Substitutions in a minibinder against nucleoside diphosphate kinase

The target is nucleoside diphosphate kinase from Megamimivirinae.

Target sequence: MQRTLVLIKPDAFERSLVAEIMGRIEKKNFKIVSMKFWSKAPRNLIEQHYKEHSEQSYFNDNCDFMVSGPIISIVYEGTDAISKIRRLQGNILTPGTIRGDLANDIRENLIHASDSEDSAVDEISIWFPETKMETDN

Starting binder sequence: GRRRRFIELNFLDDDGKLGTYRTHRFGARLENEEDDNELQRRLVRLLTDFIEATKGKTPEEKKRLFEELVEQVRELFEEFERRAEEQRRRRQ

All structures, and the effect of every substitution in the binder, are computed predictions rather than measurements.

The first design combines p.Phe11Ile, p.Asp14Gly and p.Arg22Ser, and its predicted binding falls far short of the starting binder's. On the binder's second strand, Ser22 gives up the arginine's salt bridge with target Glu130. On the first strand, Ile11 rests against target Phe37 where phenylalanine met Ser39, and loop residue Gly14 only grazes the target. The binder moves, and its Phe6 loses a backbone hydrogen bond to target Met35. Any of the substitutions could be responsible.

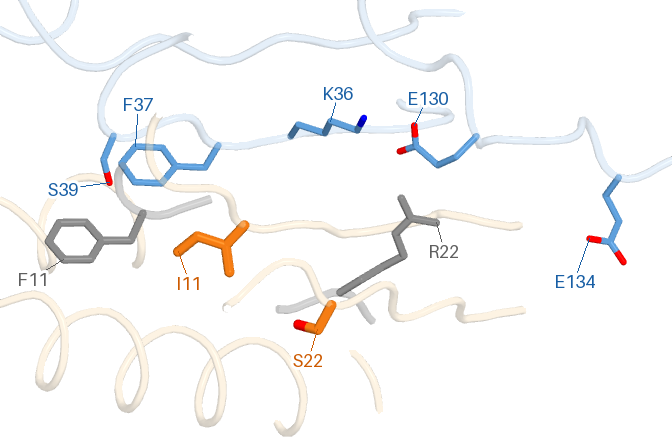
Binder p.Arg22Ser and p.Phe11Ile, with old side chains in gray, new ones in orange, and target Lys36, Phe37, Ser39, Glu130 and Glu134 in blue. Dashes in these pictures mark polar contacts in a single prediction; some don't hold up in repeat predictions, and the text doesn't count them.

With p.Leu47Met, the starting binder is expected to bind about as strongly as before. Leu47, on its first helix, lies against target Phe37; methionine keeps that contact and also reaches target Met35. Either hydrophobic side chain seems to suit this patch, and leucine stays.

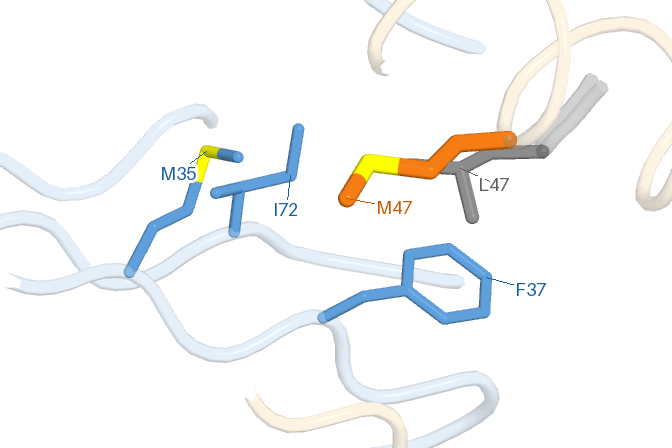
Binder p.Leu47Met beside target Met35, Phe37 and Ile72.

Predicted affinity after p.Arg4Asp, p.Glu8Leu and p.Phe11Ile is greatly reduced. Binder Glu8 pairs its backbone with target Met35 and Phe37, whereas Leu8, in a displaced binder, makes neither bond. Asp4 loses the arginine's contact with target Glu134, and Ile11 hardly reaches target Phe37. Disrupted strand pairing probably explains the loss. Both designs containing Ile11 fare badly, but neither tests it alone.

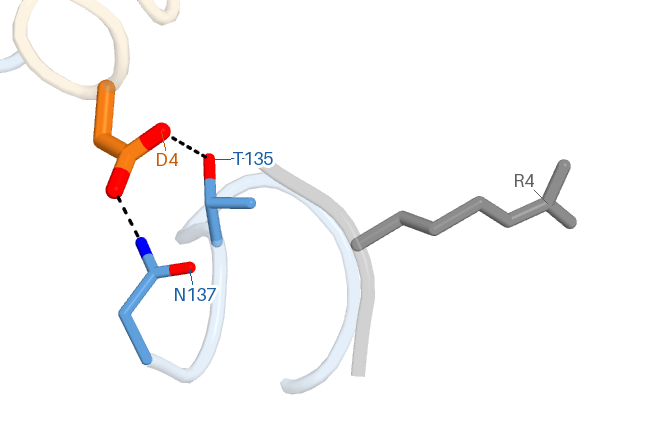
Binder p.Arg4Asp near target Thr135 and Asn137, with the old binder superimposed on the new pose.

Against the best design so far, still the starting binder, the variant with p.Gly1Asn, p.Arg2Glu and p.Arg3Ile is predicted to be much the weaker binder. None of these positions holds the target steadily before or after, and Ile3 even removes a like-charge pairing with target Arg3. The binder settles differently, but the local contacts do not explain the loss.

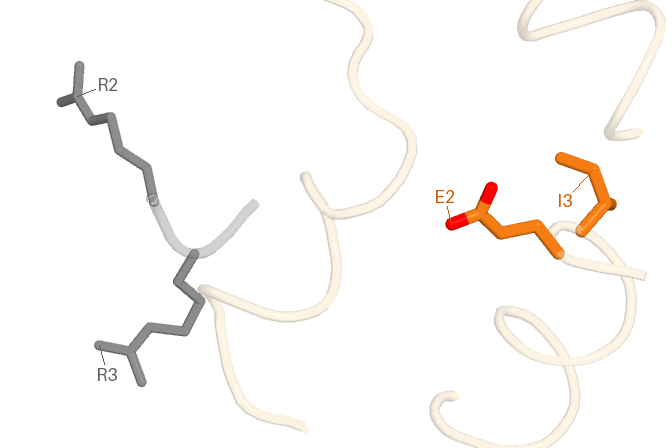
Binder p.Arg3Ile and p.Arg2Glu, with the old binder superimposed on the new pose.

For p.Ile7Val, computed affinity shows no real departure from the best design so far. The smaller valine still touches target Met35 from the first strand, so isoleucine's extra carbon appears dispensable. Binder Arg5 gains a hydrogen bond to the backbone of target Ile32, while binder Leu9 loses its packing against target Phe37. The design is not adopted.

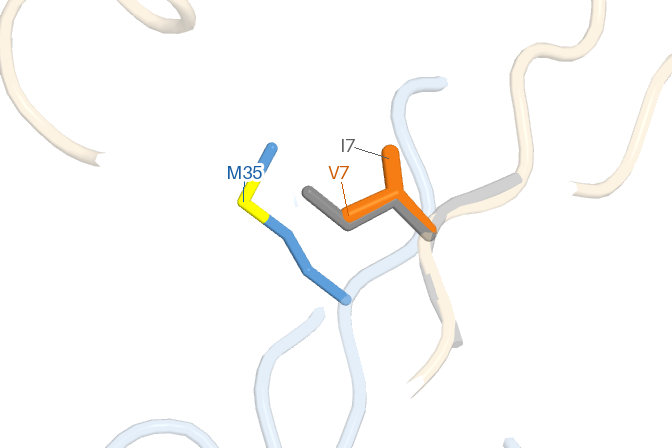
Binder p.Ile7Val beside target Met35.

Introducing p.Phe11Met leaves the modelled grip on the target essentially unchanged. Methionine lies against target Ser39 just as phenylalanine does, suggesting that this contact needs no aromatic ring. Phe11 stays.

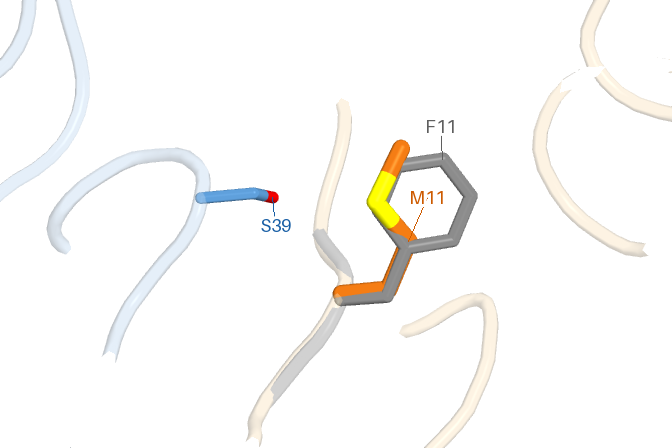
Binder p.Phe11Met beside target Ser39.

The p.Asp36Lys variant's predicted binding parallels that of the best design so far. Asp36, on the first helix, only brushes target Lys31, and lysine puts a like charge near it. Two flexible lysines can probably keep apart at little cost. The substitution is not kept.

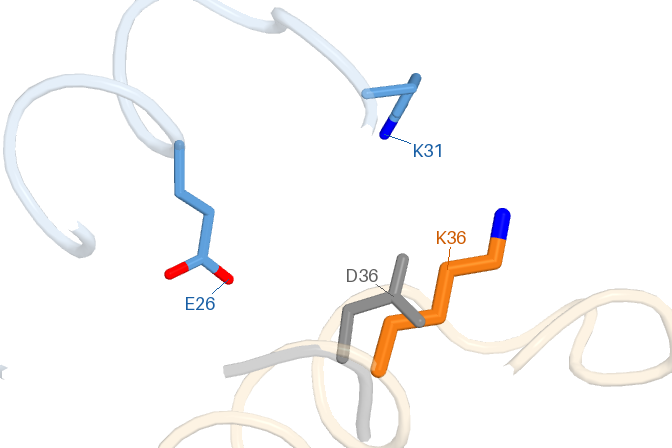
Binder p.Asp36Lys near target Glu26 and Lys31.

With p.Ile51Phe, the binder is expected to bind more strongly. Ile51, on the first helix, contacts target Phe37 and Pro70; phenylalanine keeps Pro70 and trades Phe37 for Phe13 and Glu14 on a target helix. The larger ring plausibly spans this mostly nonpolar site better. Salt bridges also form from binder Lys55 to target Glu14 and from binder Glu8 to target Lys36. This becomes the best design so far.

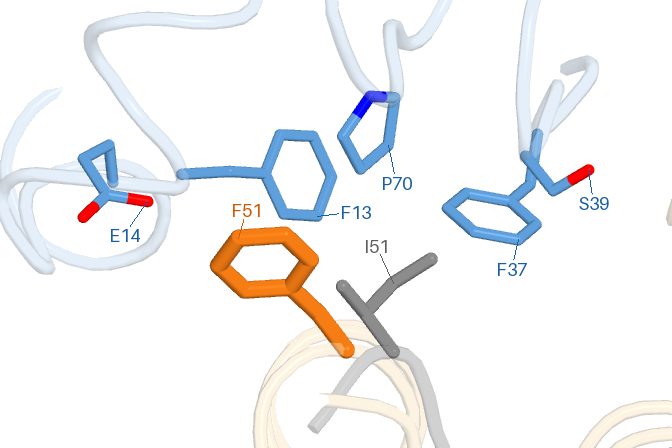
Binder p.Ile51Phe among target Phe13, Glu14, Phe37, Ser39 and Pro70.

Predicted affinity after adding p.Lys55Arg is about the same. Either residue forms a salt bridge from this binder loop to target Glu14, so the two positive side chains appear interchangeable. Lys55 stays.

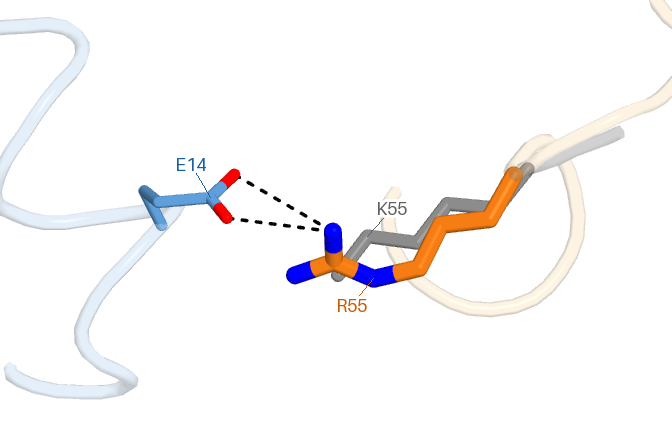
Binder p.Lys55Arg beside target Glu14.

Against the best design so far, the variant with p.Arg5Leu, p.Ile7Val and p.Thr54Ile is predicted to be the stronger binder. Binder Arg5 touches target Val33 and hydrogen-bonds to the backbone of Ile32; Leu5 instead makes a hydrophobic contact with Ile32, and binder Arg3 takes over the hydrogen bond. Val7 only skims target Met35, and position 54 has no lasting contact either way. Farther off, binder Tyr21 gains contacts with target Trp38 and the Lys40 backbone, while binder Phe6 loses some of its own.

The gain may come from this rearrangement along the strands. It cannot be assigned to one substitution, although p.Ile7Val alone is neutral in the starting binder. All three join Phe51 in the best design so far.

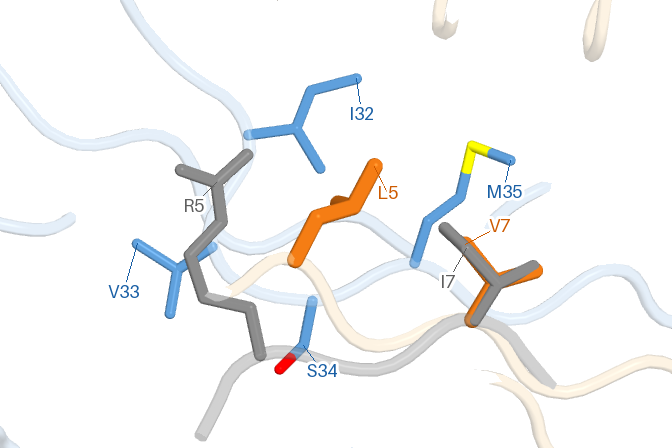
Binder p.Arg5Leu and p.Ile7Val along target Ile32, Val33, Ser34 and Met35.

For p.Arg2Ile, p.Leu12His and p.Leu47Gln together, computed affinity declines. Leucine's packing against target Phe37 gives way to glancing contacts between Gln47 and target Met35, Phe37 and Ile72. Binder His12 keeps the backbone hydrogen bond to target Ser39 but no longer rests on Lys40, and position 2 remains unengaged. A polar amide on a hydrophobic patch is a plausible cause, consistent with the tolerance of methionine at 47, though it is not isolated. The design is dropped.

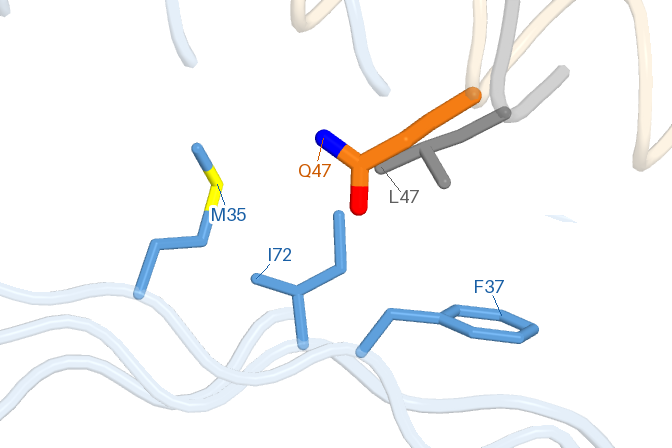
Binder p.Leu47Gln beside target Met35, Phe37 and Ile72.

Grafting p.Arg2Leu, p.Asn10Glu and p.Leu12Arg onto the best design so far greatly loosens its modelled grip. Binder Glu10 preserves strand pairing but loses the asparagine's side-chain hydrogen bond to the backbone of target Phe37; a carboxylate, unlike an amide, cannot act as a donor. Arg12 gains a hydrogen bond to the backbone of target Lys40 but brings positive charge beside that lysine, while Leu2 makes no lasting contact. The lost bond, the repulsion or both may account for the drop.

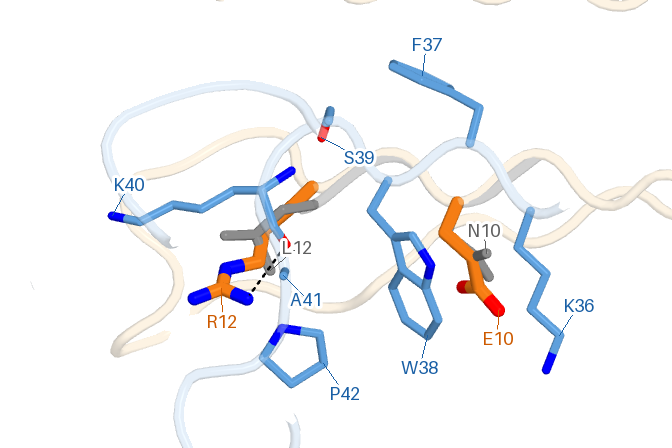
Binder p.Asn10Glu and p.Leu12Arg along target Lys36 through Pro42.

In predicted binding, the variant with p.Tyr21Gln, p.Asn37Asp and p.Gln40Asn underperforms the best design so far. Binder Tyr21 lies against target Trp38 and Pro42 and hydrogen-bonds to the Lys40 backbone, whereas glutamine merely brushes the two rings. On the first helix, Asp37 turns a hydrogen bond with target Lys31 into a salt bridge but sits near the equally negative target Glu26. The shorter Asn40 loses glutamine's hydrogen bond to Glu26. Each change could contribute, and none is kept.

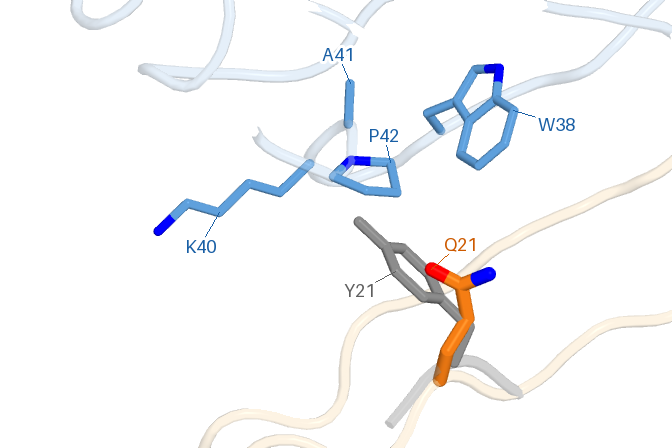
Binder p.Tyr21Gln beside target Trp38, Lys40, Ala41 and Pro42.

With p.Thr48Val, the binder is expected to bind about as strongly as before. These similarly shaped side chains both meet target Val18 from the first helix, which suggests that the hydroxyl adds little. Thr48 stays.

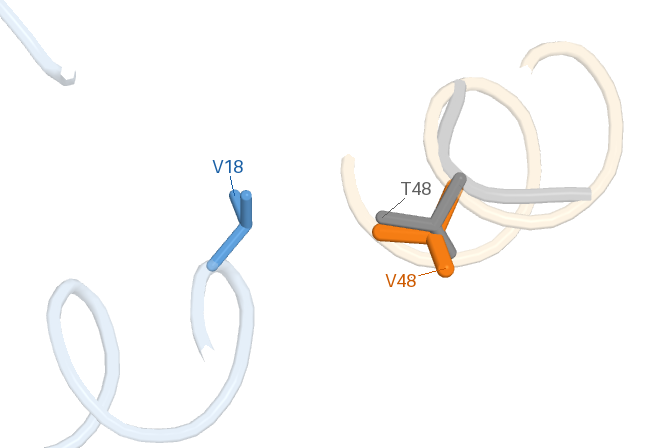
Binder p.Thr48Val beside target Val18.

Predicted affinity after p.Leu12Tyr is essentially unchanged. Like leucine, tyrosine rests on target Lys40 and hydrogen-bonds through its backbone to target Ser39. There seems to be room for a larger uncharged side chain but no benefit from it, and Leu12 stays.

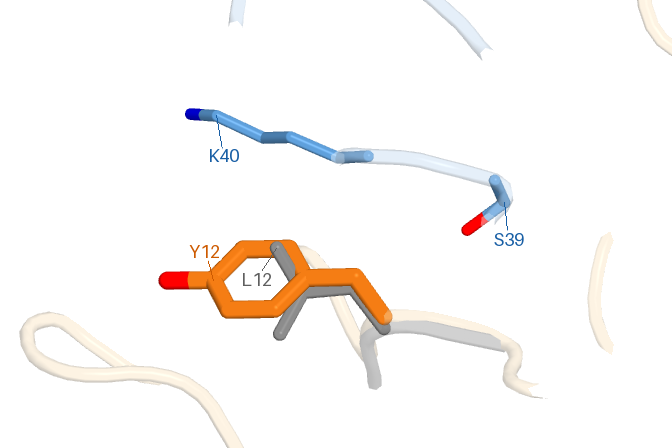
Binder p.Leu12Tyr beside target Ser39 and Lys40.

Against the best design so far, the variant with p.Phe6Tyr, p.Leu9Tyr and p.Phe51Pro is predicted to be a far weaker binder. Tyr6 keeps its backbone pairing and adds contact with target Ser34, and Tyr9 sits more fully against target Phe37. Pro51, however, keeps only target Phe13, losing Glu14 and Pro70, and binder Val44 comes away from target Val18 and Ala19. Proline is smaller and lacks the backbone hydrogen that a helix uses for bonding, making it the likeliest cause, though the tyrosines cannot be excluded.

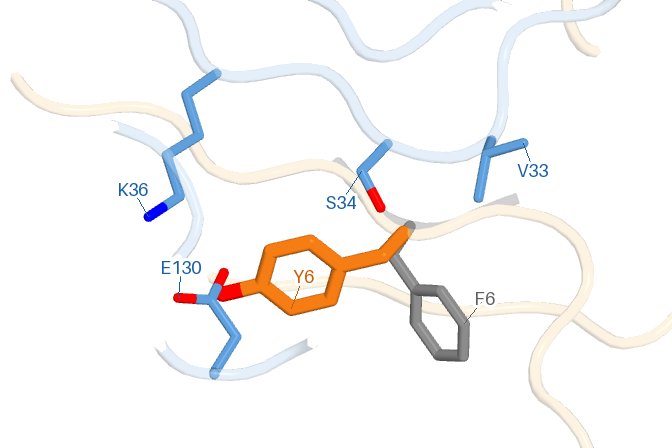
Binder p.Phe6Tyr near target Val33, Ser34, Lys36 and Glu130.

The best design overall carries p.Arg5Leu, p.Ile7Val, p.Ile51Phe and p.Thr54Ile. It is predicted to bind far better than the starting binder, and its interface is modelled with confidence.

Final binder sequence: GRRRLFVELNFLDDDGKLGTYRTHRFGARLENEEDDNELQRRLVRLLTDFFEAIKGKTPEEKKRLFEELVEQVRELFEEFERRAEEQRRRRQ

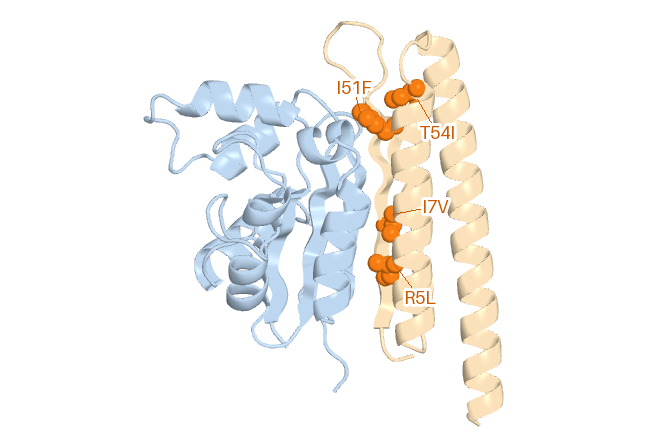
The final complex, with the target in pale blue, the binder in pale orange and the side chains that differ from the start as orange spheres.

The predictions favor a binder that pairs a strand with the target's, through backbone hydrogen bonds from binder positions 6, 8, 10 and 12 to target Val33, Met35, Phe37 and Ser39. Around that pairing, the favored design has a hydrophobic residue at 5 for target Ile32, an amide at 10 for the Phe37 backbone, and tyrosine at 21 for target Trp38 and Pro42. Phenylalanine or methionine serves at 11, and leucine or tyrosine at 12.

On the binder's first helix, the predictions favor hydrophobic side chains at 43, 44, 47 and 50, covering target Val18, Ala19, Met22, Met35 and Phe37. Phenylalanine at 51, reaching target Phe13 and Pro70, is the one gain traced to a single substitution. Binder Glu33, Asn37, Gln40 and Arg41 supply polar partners for target Lys31 and Glu26.

The predictions disfavor designs that displace the paired strand, as well as those with proline at 51, glutamine at 47 or 21, glutamate at 10, arginine at 12, isoleucine at 11 or an N-terminus stripped of Arg2 and Arg3. Each of these cautions rests on substitutions made in combination.